# Side-chain swaps in an antibody Fv against GroES

The target is the bacterial co-chaperonin GroES: MKIRPLHDRVIVRRMEEEKTSSGGIVIPDTAAEKPIRGEVVAVGNGKILESGEVRALDVKVGDKVLFGKYSGTDVKVESEELLVMREDDIMAVLEG

The starting Fv, numbered sequentially along its heavy chain (HC) and light chain (LC): VH: QITLKESGPTLVKPTQTLTLTCTFSGFSLSDDGDGVSWIRQPPGKALEWLASILKKNKQVYNPSLKSRLTVTKDTSKNQVVLTMTNMDPVDTATYYCARVAWGNFAYWGQGTLVTVSS VL: DIQMTQSPSSLSTSVGDRVTITCRASQDVFDHLAWYQQKPGKAPKLLIYDASSLQSGVASRFSGSGSGTDFTFTISSLQPEDVATYFCQQNLKTPDTFGQGTKLEIK

Computed backbone of the complex, before any changes:
Amino acid sequence: MKIRPLHDRVIVRRMEEEKTSSGGIVIPDTAAEKPIRGEVVAVGNGKILESGEVRALDVKVGDKVLFGKYSGTDVKVESEELLVMREDDIMAVLEG
Amino acid sequence: QITLKESGPTLVKPTQTLTLTCTFSGFSLSDDGDGVSWIRQPPGKALEWLASILKKNKQVYNPSLKSRLTVTKDTSKNQVVLTMTNMDPVDTATYYCARVAWGNFAYWGQGTLVTVSS
Amino acid sequence: DIQMTQSPSSLSTSVGDRVTITCRASQDVFDHLAWYQQKPGKAPKLLIYDASSLQSGVASRFSGSGSGTDFTFTISSLQPEDVATYFCQQNLKTPDTFGQGTKLEIK
Repeated sequence: MKIRPLHDRVIVRRMEEEKTSSGGIVIPDTAAEKPIRGEVVAVGNGKILESGEVRALDVKVGDKVLFGKYSGTDVKVESEELLVMREDDIMAVLEG
Repeated sequence: QITLKESGPTLVKPTQTLTLTCTFSGFSLSDDGDGVSWIRQPPGKALEWLASILKKNKQVYNPSLKSRLTVTKDTSKNQVVLTMTNMDPVDTATYYCARVAWGNFAYWGQGTLVTVSS
Repeated sequence: DIQMTQSPSSLSTSVGDRVTITCRASQDVFDHLAWYQQKPGKAPKLLIYDASSLQSGVASRFSGSGSGTDFTFTISSLQPEDVATYFCQQNLKTPDTFGQGTKLEIK
């Protein structure tokens, strides 16, 4: 079964790199929510603007992204847990 | 330096609404500040996360209890308030507030036991 | 919800012994796992976060390891003040969930 996100929605898979990329971070007294890492597995056709024009999304399949723990909606596709979220739920694309 | 303290009634009758206040010091609840969570522990049982109020006044709730919970903040008083409706004897527990940081609860109040009985 | 199962449920051992407690998650939580200590009559205290990182101000005899679904908490040399109940917590997915606890006693 394949899931296709509509409009400005994105399908993301949660993931963590090896501990060296996230380990050793000290929780500061003013710390905010720990961001979650994921990989974009599908993107919608774009955001529909007020004009009716469709703006392509700033993320693409394969991008490694950061998002908040409380972002998106969990879906299970066969044996895999995935997230449906809006482009706006994505905080950053990790480059490199 | 960081402290939290729960206050509110210790005895509530079934069907009543529980209101608990968490008063804290040593950190800020500005729109970009720290979060506070409510967690309860029934006697002899596991901890259960109830709700959190996070930066930008984002409120998140345990889905199993969402219809019964409201969490709000008063930044000027350094307070967070939990409201839980339609209390039942199974809701008897020690209620804690805690500072949430990095998804963890590093600082806790002492807790307040709330008994729900006729 | 992600269920957290601890083993053993209780443990009685001697001062100076090595203590090992395990926690199993019903789903992959990567390293989003914390360990707490709760002494009788007190609120929980965070000991370990991100599976293996020691919280500031926590004694070095406490440690954590594992990733994914299987996690281990260790006290290298048990001290009298370590009498407590120990809980694991996953914080990857809402709702946050906790293990049922392991009660640690001294013989």

All structures and binding changes are computed predictions, not laboratory measurements.

## Around target K34, R14 and Y70

The first mutant swaps N to Y at HC position 104 and D to N at LC position 31. HC N104 has no stable target contact, while LC D31 forms a salt bridge with target K34. In predicted binding, the mutant roughly matches the starting design, which remains the current lead. Both new residues only graze the target, and HC W102 loses its backbone hydrogen bond with target A32. The salt bridge appears dispensable, unless the tyrosine offsets its loss.

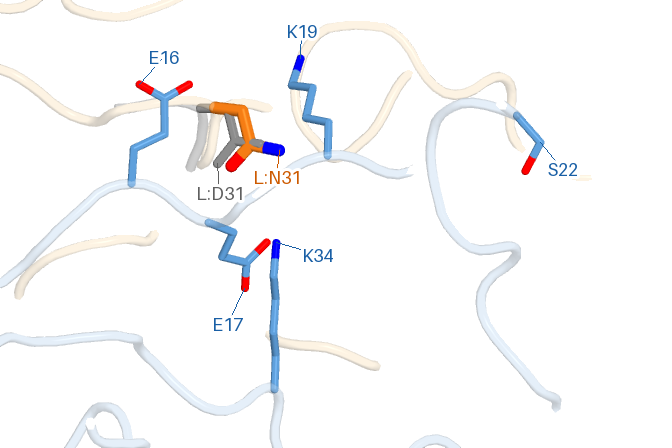
D to N at LC position 31 near target E16, E17 and K34, with the old side chain gray, the new one orange and target residues blue. In every panel, a dashed line is a polar contact in that particular model; the discussion ignores those that don't recur across predictions.

The next mutant combines L to E at HC position 54 with L to G at LC position 92. HC L54 rests against target Y70, and LC L92 against target R14 and I36. The pair is predicted to be strongly affinity-reducing. No reliable bound arrangement emerges, so new contacts cannot be assigned. Loss of hydrophobic packing is a plausible cause, but either swap could be responsible.

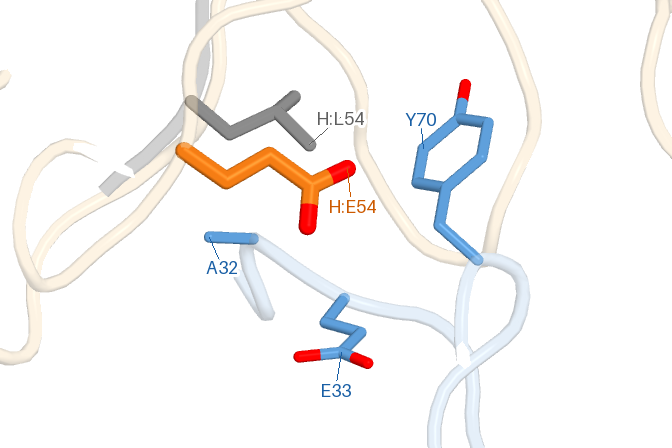
L to E at HC position 54, with target A32, E33 and Y70.

A single swap, L to K at LC position 92, replaces the leucine lying against target R14 and I36. This variant shows greatly reduced binding in the prediction, and its placement on GroES is uncertain. Lysine probably suits the site poorly because it brings a positive charge beside an arginine and a hydrophobic isoleucine.

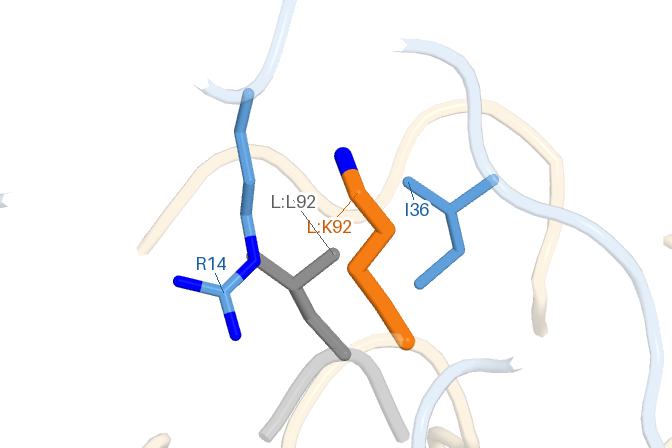
L to K at LC position 92, with target R14 and I36.

L to Q at LC position 92 is then paired with F to Y at LC position 30. The leucine touches target R14 and I36, and the phenylalanine lies along target R14, M15 and E16. Set against the current lead, the mutant's predicted binding is far inferior. Again the complex cannot be modelled reliably. Every replacement of LC L92 accompanies a large loss, which suggests a need for nonpolar bulk there, although only lysine is tested alone.

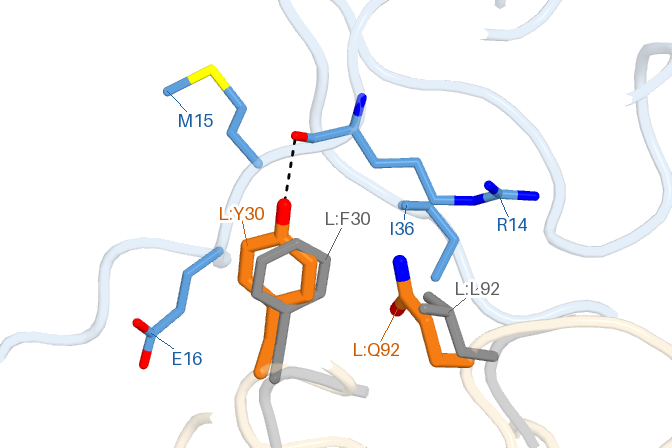
F to Y at LC position 30 and L to Q at LC position 92, with target R14, M15, E16 and I36.

The swap of L to I at HC position 54 reshapes a side chain that contacts target Y70. The mutant is predicted to outperform the current lead and takes its place. HC I54 still meets target Y70, while LC T94 loses contact with that ring and HC W102 loses its backbone hydrogen bond with target A32. The branching of isoleucine may fit the tyrosine better, but the contacts do not explain the gain.

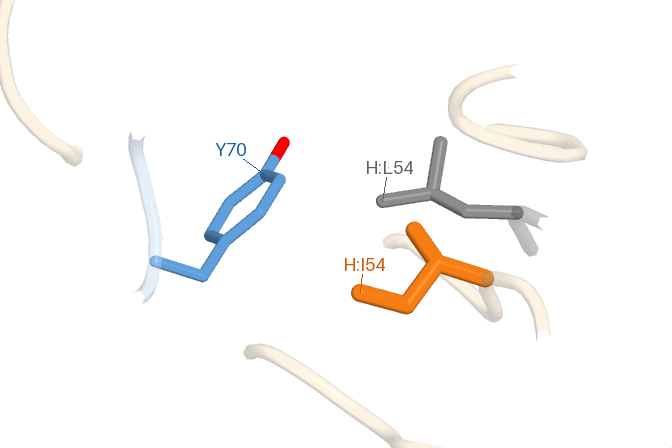
L to I at HC position 54, with target Y70.

## The first and third LC loops

With HC I54 carried forward, F to A at LC position 30 removes the ring that spans target R14, M15 and E16. The prediction classes this mutant as affinity-reducing. Alanine only brushes target E16, and the hydrogen bond from the LC N91 backbone to target K69 disappears. A methyl group is probably too small to cover this stretch of GroES.

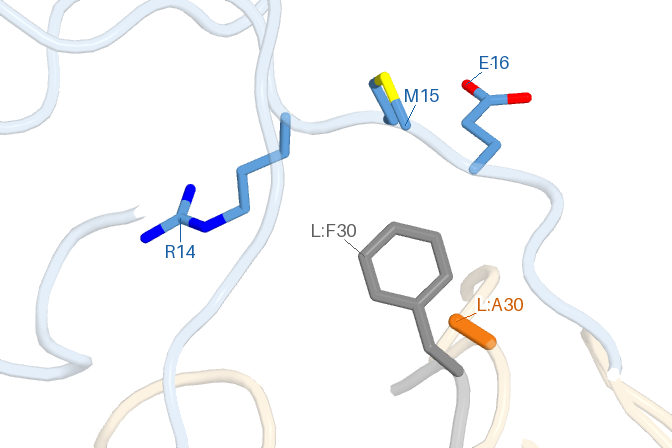
F to A at LC position 30, with target R14, M15 and E16.

N to G at LC position 91 changes the residue whose backbone hydrogen-bonds to target K69. The variant shows reduced predicted binding. Glycine makes only marginal contact with target K69, although LC T94 regains target Y70. Because the lost bond involves the backbone, the likely explanation is indirect: the flexibility of glycine may leave the loop less well positioned.

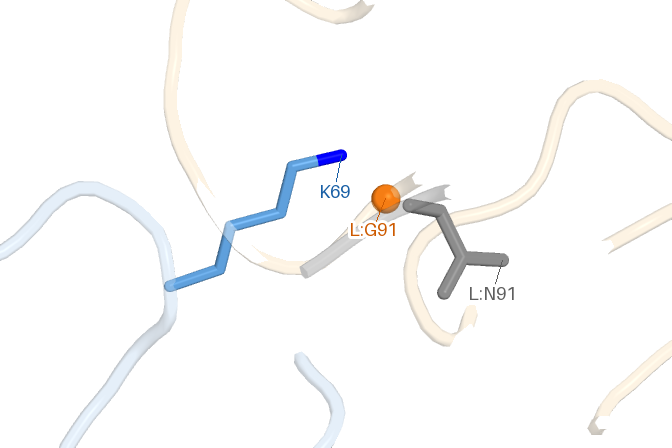
N to G at LC position 91, with target K69.

## The third HC loop and the first loops of both chains

The next mutant swaps A to E at HC position 101 and G to N at HC position 103. HC A101 grazes target A31, and HC G103 has no consistent partner. Compared with the current lead, its computed binding is superior, and both swaps are carried forward. HC N103 hydrogen-bonds to the backbone of target K34, whereas HC E101 scarcely reaches target A32. LC H32 gains a hydrogen bond to target E16, LC T94 meets target Y70 again, and LC D31 now sits near the like charge of target E16 instead of E17. An amide suits an exposed backbone, making the asparagine a plausible contributor, but neither swap is isolated.

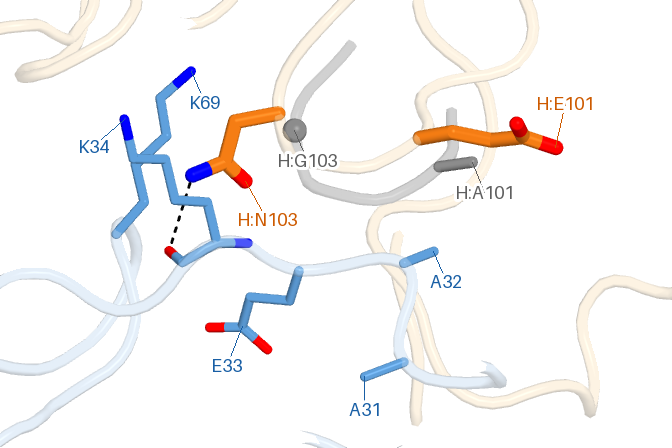
A to E at HC position 101 and G to N at HC position 103, with target A31, A32, E33 and K34.

D to S at HC position 32 comes together with W to I at HC position 102. HC D32 makes no lasting contact, while HC W102 lies against target I27, E33, K34 and P35 and, in this lead, shares a backbone hydrogen bond with target A32. The mutant is predicted to underperform the current lead by a wide margin. Isoleucine retains only target K34, serine finds no partner, and LC H32 loses its bond to target E16. The loss probably reflects the missing indole, whose broad face covers much of this target loop, though the serine cannot be excluded.

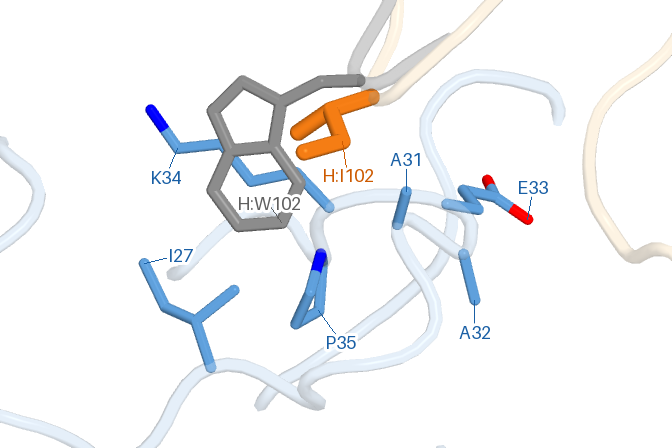
W to I at HC position 102, with target I27, A32, E33, K34 and P35.

Another mutant joins E to D at HC position 101 with F to Y at LC position 30. The glutamate lightly touches target A32, and the phenylalanine covers target R14, M15 and E16. Its computed classification is affinity-reducing. Aspartate keeps the same faint contact, but tyrosine rests on target E16 alone. Reduced coverage by the ring may matter, as may the shorter acidic side chain in the HC loop.

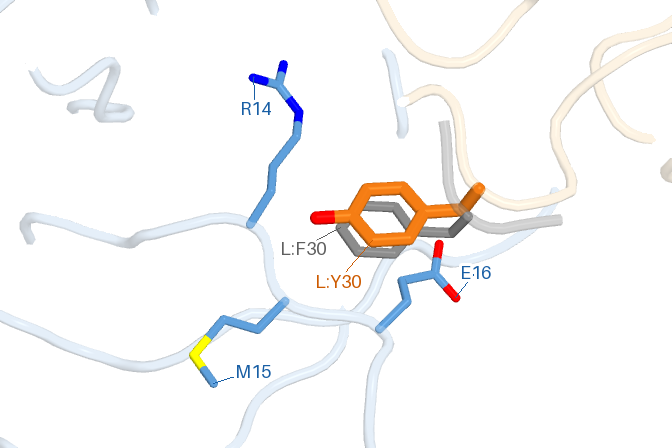
F to Y at LC position 30, with target R14, M15 and E16.

E to Q at HC position 101 and D to K at LC position 31 remove two negative charges. HC E101 grazes target A32, while LC D31 pairs with target K34 and lies near the acidic target E16. The variant shows essentially unchanged predicted binding and is not kept. Glutamine contacts target T30, and lysine just reaches target E16. HC G33 and HC W102 gain backbone hydrogen bonds with target A32 and A31, respectively, while LC H32 loses its bond to target E16. Gains and losses may cancel, and neither negative charge appears essential.

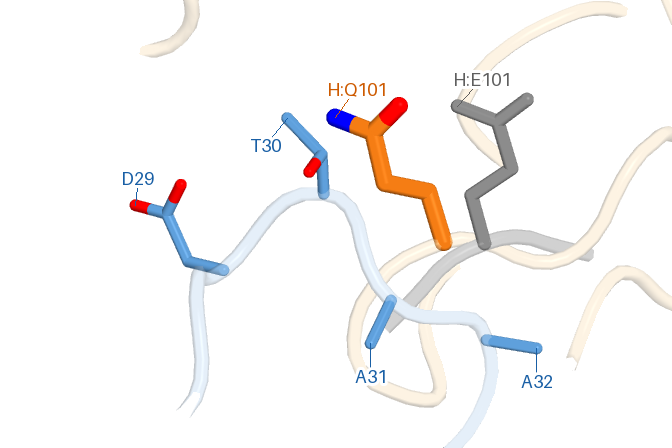
E to Q at HC position 101, with target D29, T30, A31 and A32.

W to V at HC position 102 and F to G at LC position 30 replace two aromatic residues. The tryptophan engages target I27 and A32 through P35, and the phenylalanine target R14 through E16. Against the current lead, modelled binding proves far inferior. Valine touches only target K34, and glycine hardly meets target E16. The effects cannot be separated, but they agree with the earlier indications that both sites favor large rings.

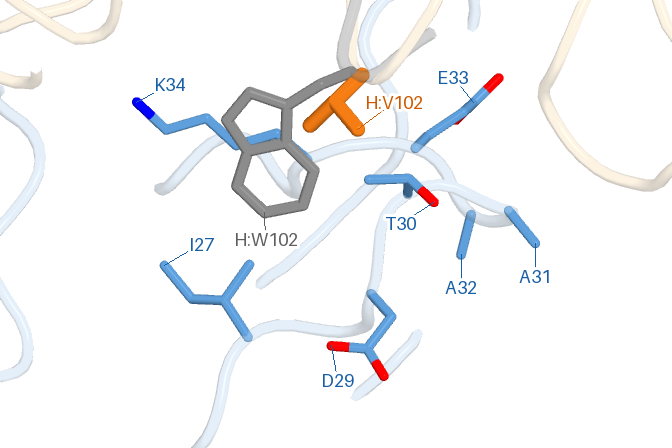
W to V at HC position 102, with target I27 and D29 through K34.

## Between target E16 and I36

H to L at LC position 32 replaces a histidine that hydrogen-bonds to target E16 and leans on target K34. In the prediction, this mutant underperforms the current lead. Leucine keeps the contact with target K34 but cannot form the hydrogen bond. LC D31 loses its salt bridge to that lysine and LC D50 its packing against it, despite new HC contacts with target A32 and Y70. Leucine may fall short because it offers neither a polar group nor a flat ring.

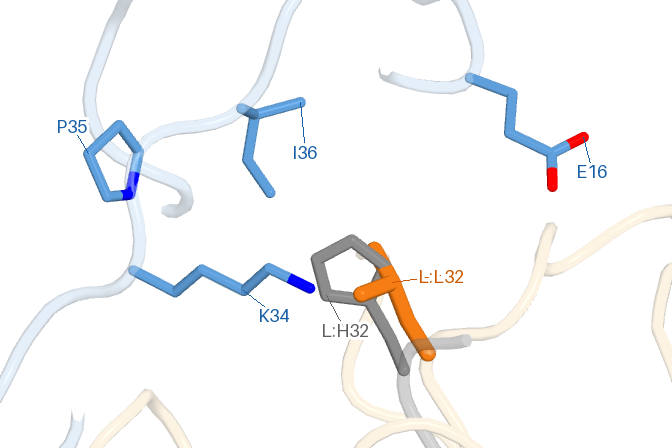
H to L at LC position 32, with target E16, K34, P35 and I36.

H to F at LC position 32 is combined with G to I at HC position 35. The histidine contacts target E16 and K34, while the glycine has no regular partner. The mutant is predicted to be affinity-enhancing and becomes the current lead. LC F32 gives up the hydrogen bond but lies against target K34 and I36, and HC I35 reaches target A32 and E33. HC W102 extends to target D29 and A31, adding a backbone hydrogen bond with the latter, while HC K58 loses one to the backbone of target Y70. Broader packing probably outweighs the lost polar contacts, although the share of each swap is unknown.

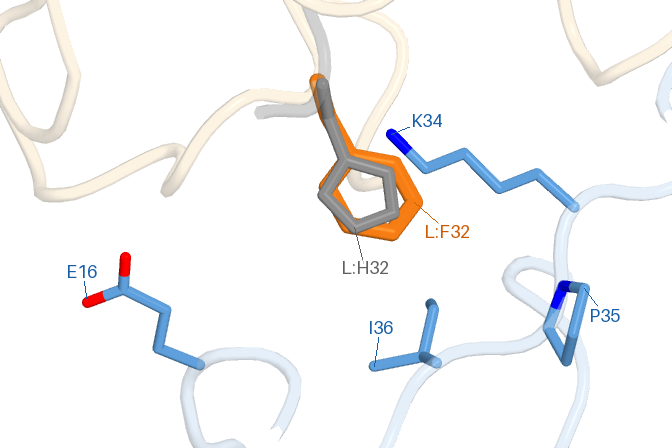
H to F at LC position 32, with target E16, K34, P35 and I36.

## Charged target residues facing the LC

K to Y at LC position 93 replaces a lysine that forms salt bridges with target D74 and E81 and lies against target R14 despite their like charges. The variant shows sharply reduced predicted binding. Tyrosine keeps only the contact with target R14. HC I35 and HC K55 also lose target E33, and HC W102 loses target P28. Attraction to the acidic pair appears to matter more than any repulsion from the arginine.

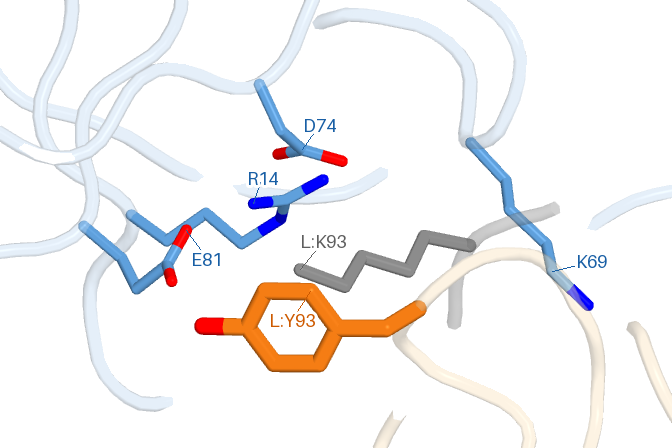
K to Y at LC position 93, with target R14, K69, D74 and E81.

D to G at LC position 31 removes a side chain that forms a salt bridge with target K34. Its predicted binding is practically indistinguishable from that of the current lead, which is retained. Glycine only skims target K34, and HC K55 loses its salt bridge with target E33. Mutants with N, K or G at this LC position all hold level, perhaps because LC D50 already supplies a countercharge for target K34.

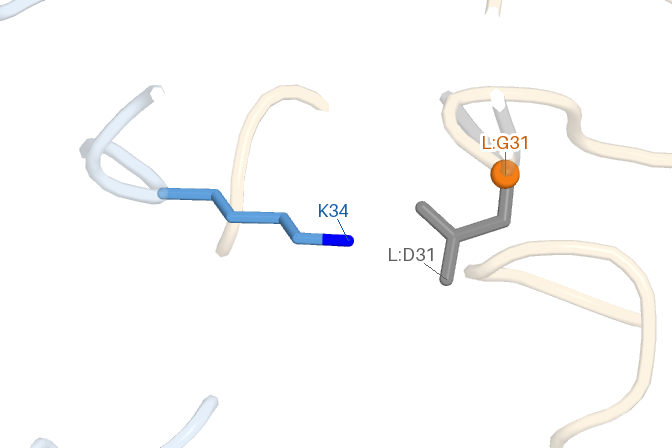
D to G at LC position 31, with target K34.

F to Y at LC position 30, now made alone, adds a hydroxyl to the ring covering target R14, M15 and E16. The mutant approximately matches the current lead in computed binding and is not adopted. Tyrosine contacts target R14 and E16, and the LC D31 backbone gains a hydrogen bond to target K34. Meanwhile, LC L92 loses target R14, and LC K93 loses its salt bridge with target D74. This tolerance suggests that the earlier losses with tyrosine owe more to the accompanying swaps, although the surrounding design has since changed.

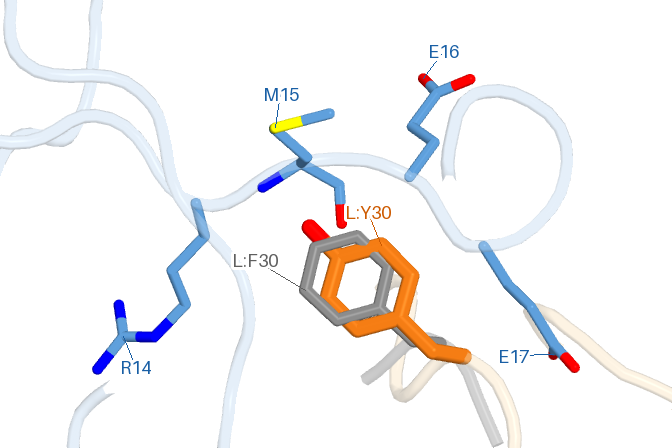
F to Y at LC position 30, with target R14, M15, E16 and E17.

## The whole interface

The best design carries G to I at HC position 35, L to I at HC position 54, A to E at HC position 101, G to N at HC position 103 and H to F at LC position 32. Its predicted binding is far better than that of the starting Fv, and its interface is modelled with moderate confidence.

Its sequence is: VH: QITLKESGPTLVKPTQTLTLTCTFSGFSLSDDGDIVSWIRQPPGKALEWLASIIKKNKQVYNPSLKSRLTVTKDTSKNQVVLTMTNMDPVDTATYYCARVEWNNFAYWGQGTLVTVSS VL: DIQMTQSPSSLSTSVGDRVTITCRASQDVFDFLAWYQQKPGKAPKLLIYDASSLQSGVASRFSGSGSGTDFTFTISSLQPEDVATYFCQQNLKTPDTFGQGTKLEIK

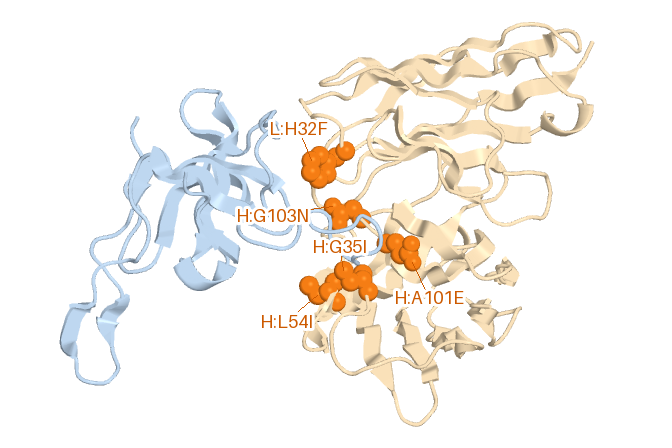
The whole final complex, with GroES pale blue, the Fv pale orange and side chains that differ from the start as orange spheres.

The predictions favor a binder that covers the GroES loop from I27 to P35 with a broad aromatic side chain, tryptophan at HC position 102, and hydrogen-bonds to its backbone. They also favor asparagine at HC position 103, isoleucine at HC position 35 and phenylalanine at LC position 32, although each is supported only as part of a pair. Against target Y70, isoleucine is preferred to leucine at HC position 54.

On the LC, the predictions call for an aromatic ring at position 30 over target R14 to E16, leucine at position 92 beside target I36, and a positive charge at position 93 facing target D74 and E81. LC D50 and LC D96 pair with target K34 and K69, respectively, but are untested. LC position 31 is permissive, and HC position 101 appears to accept E or Q, with D more doubtful. The changes to avoid are shrinking the rings at HC position 102 or LC position 30, placing glycine or a polar residue at LC position 92, neutralizing LC K93, and introducing glycine at LC position 91 or leucine at LC position 32.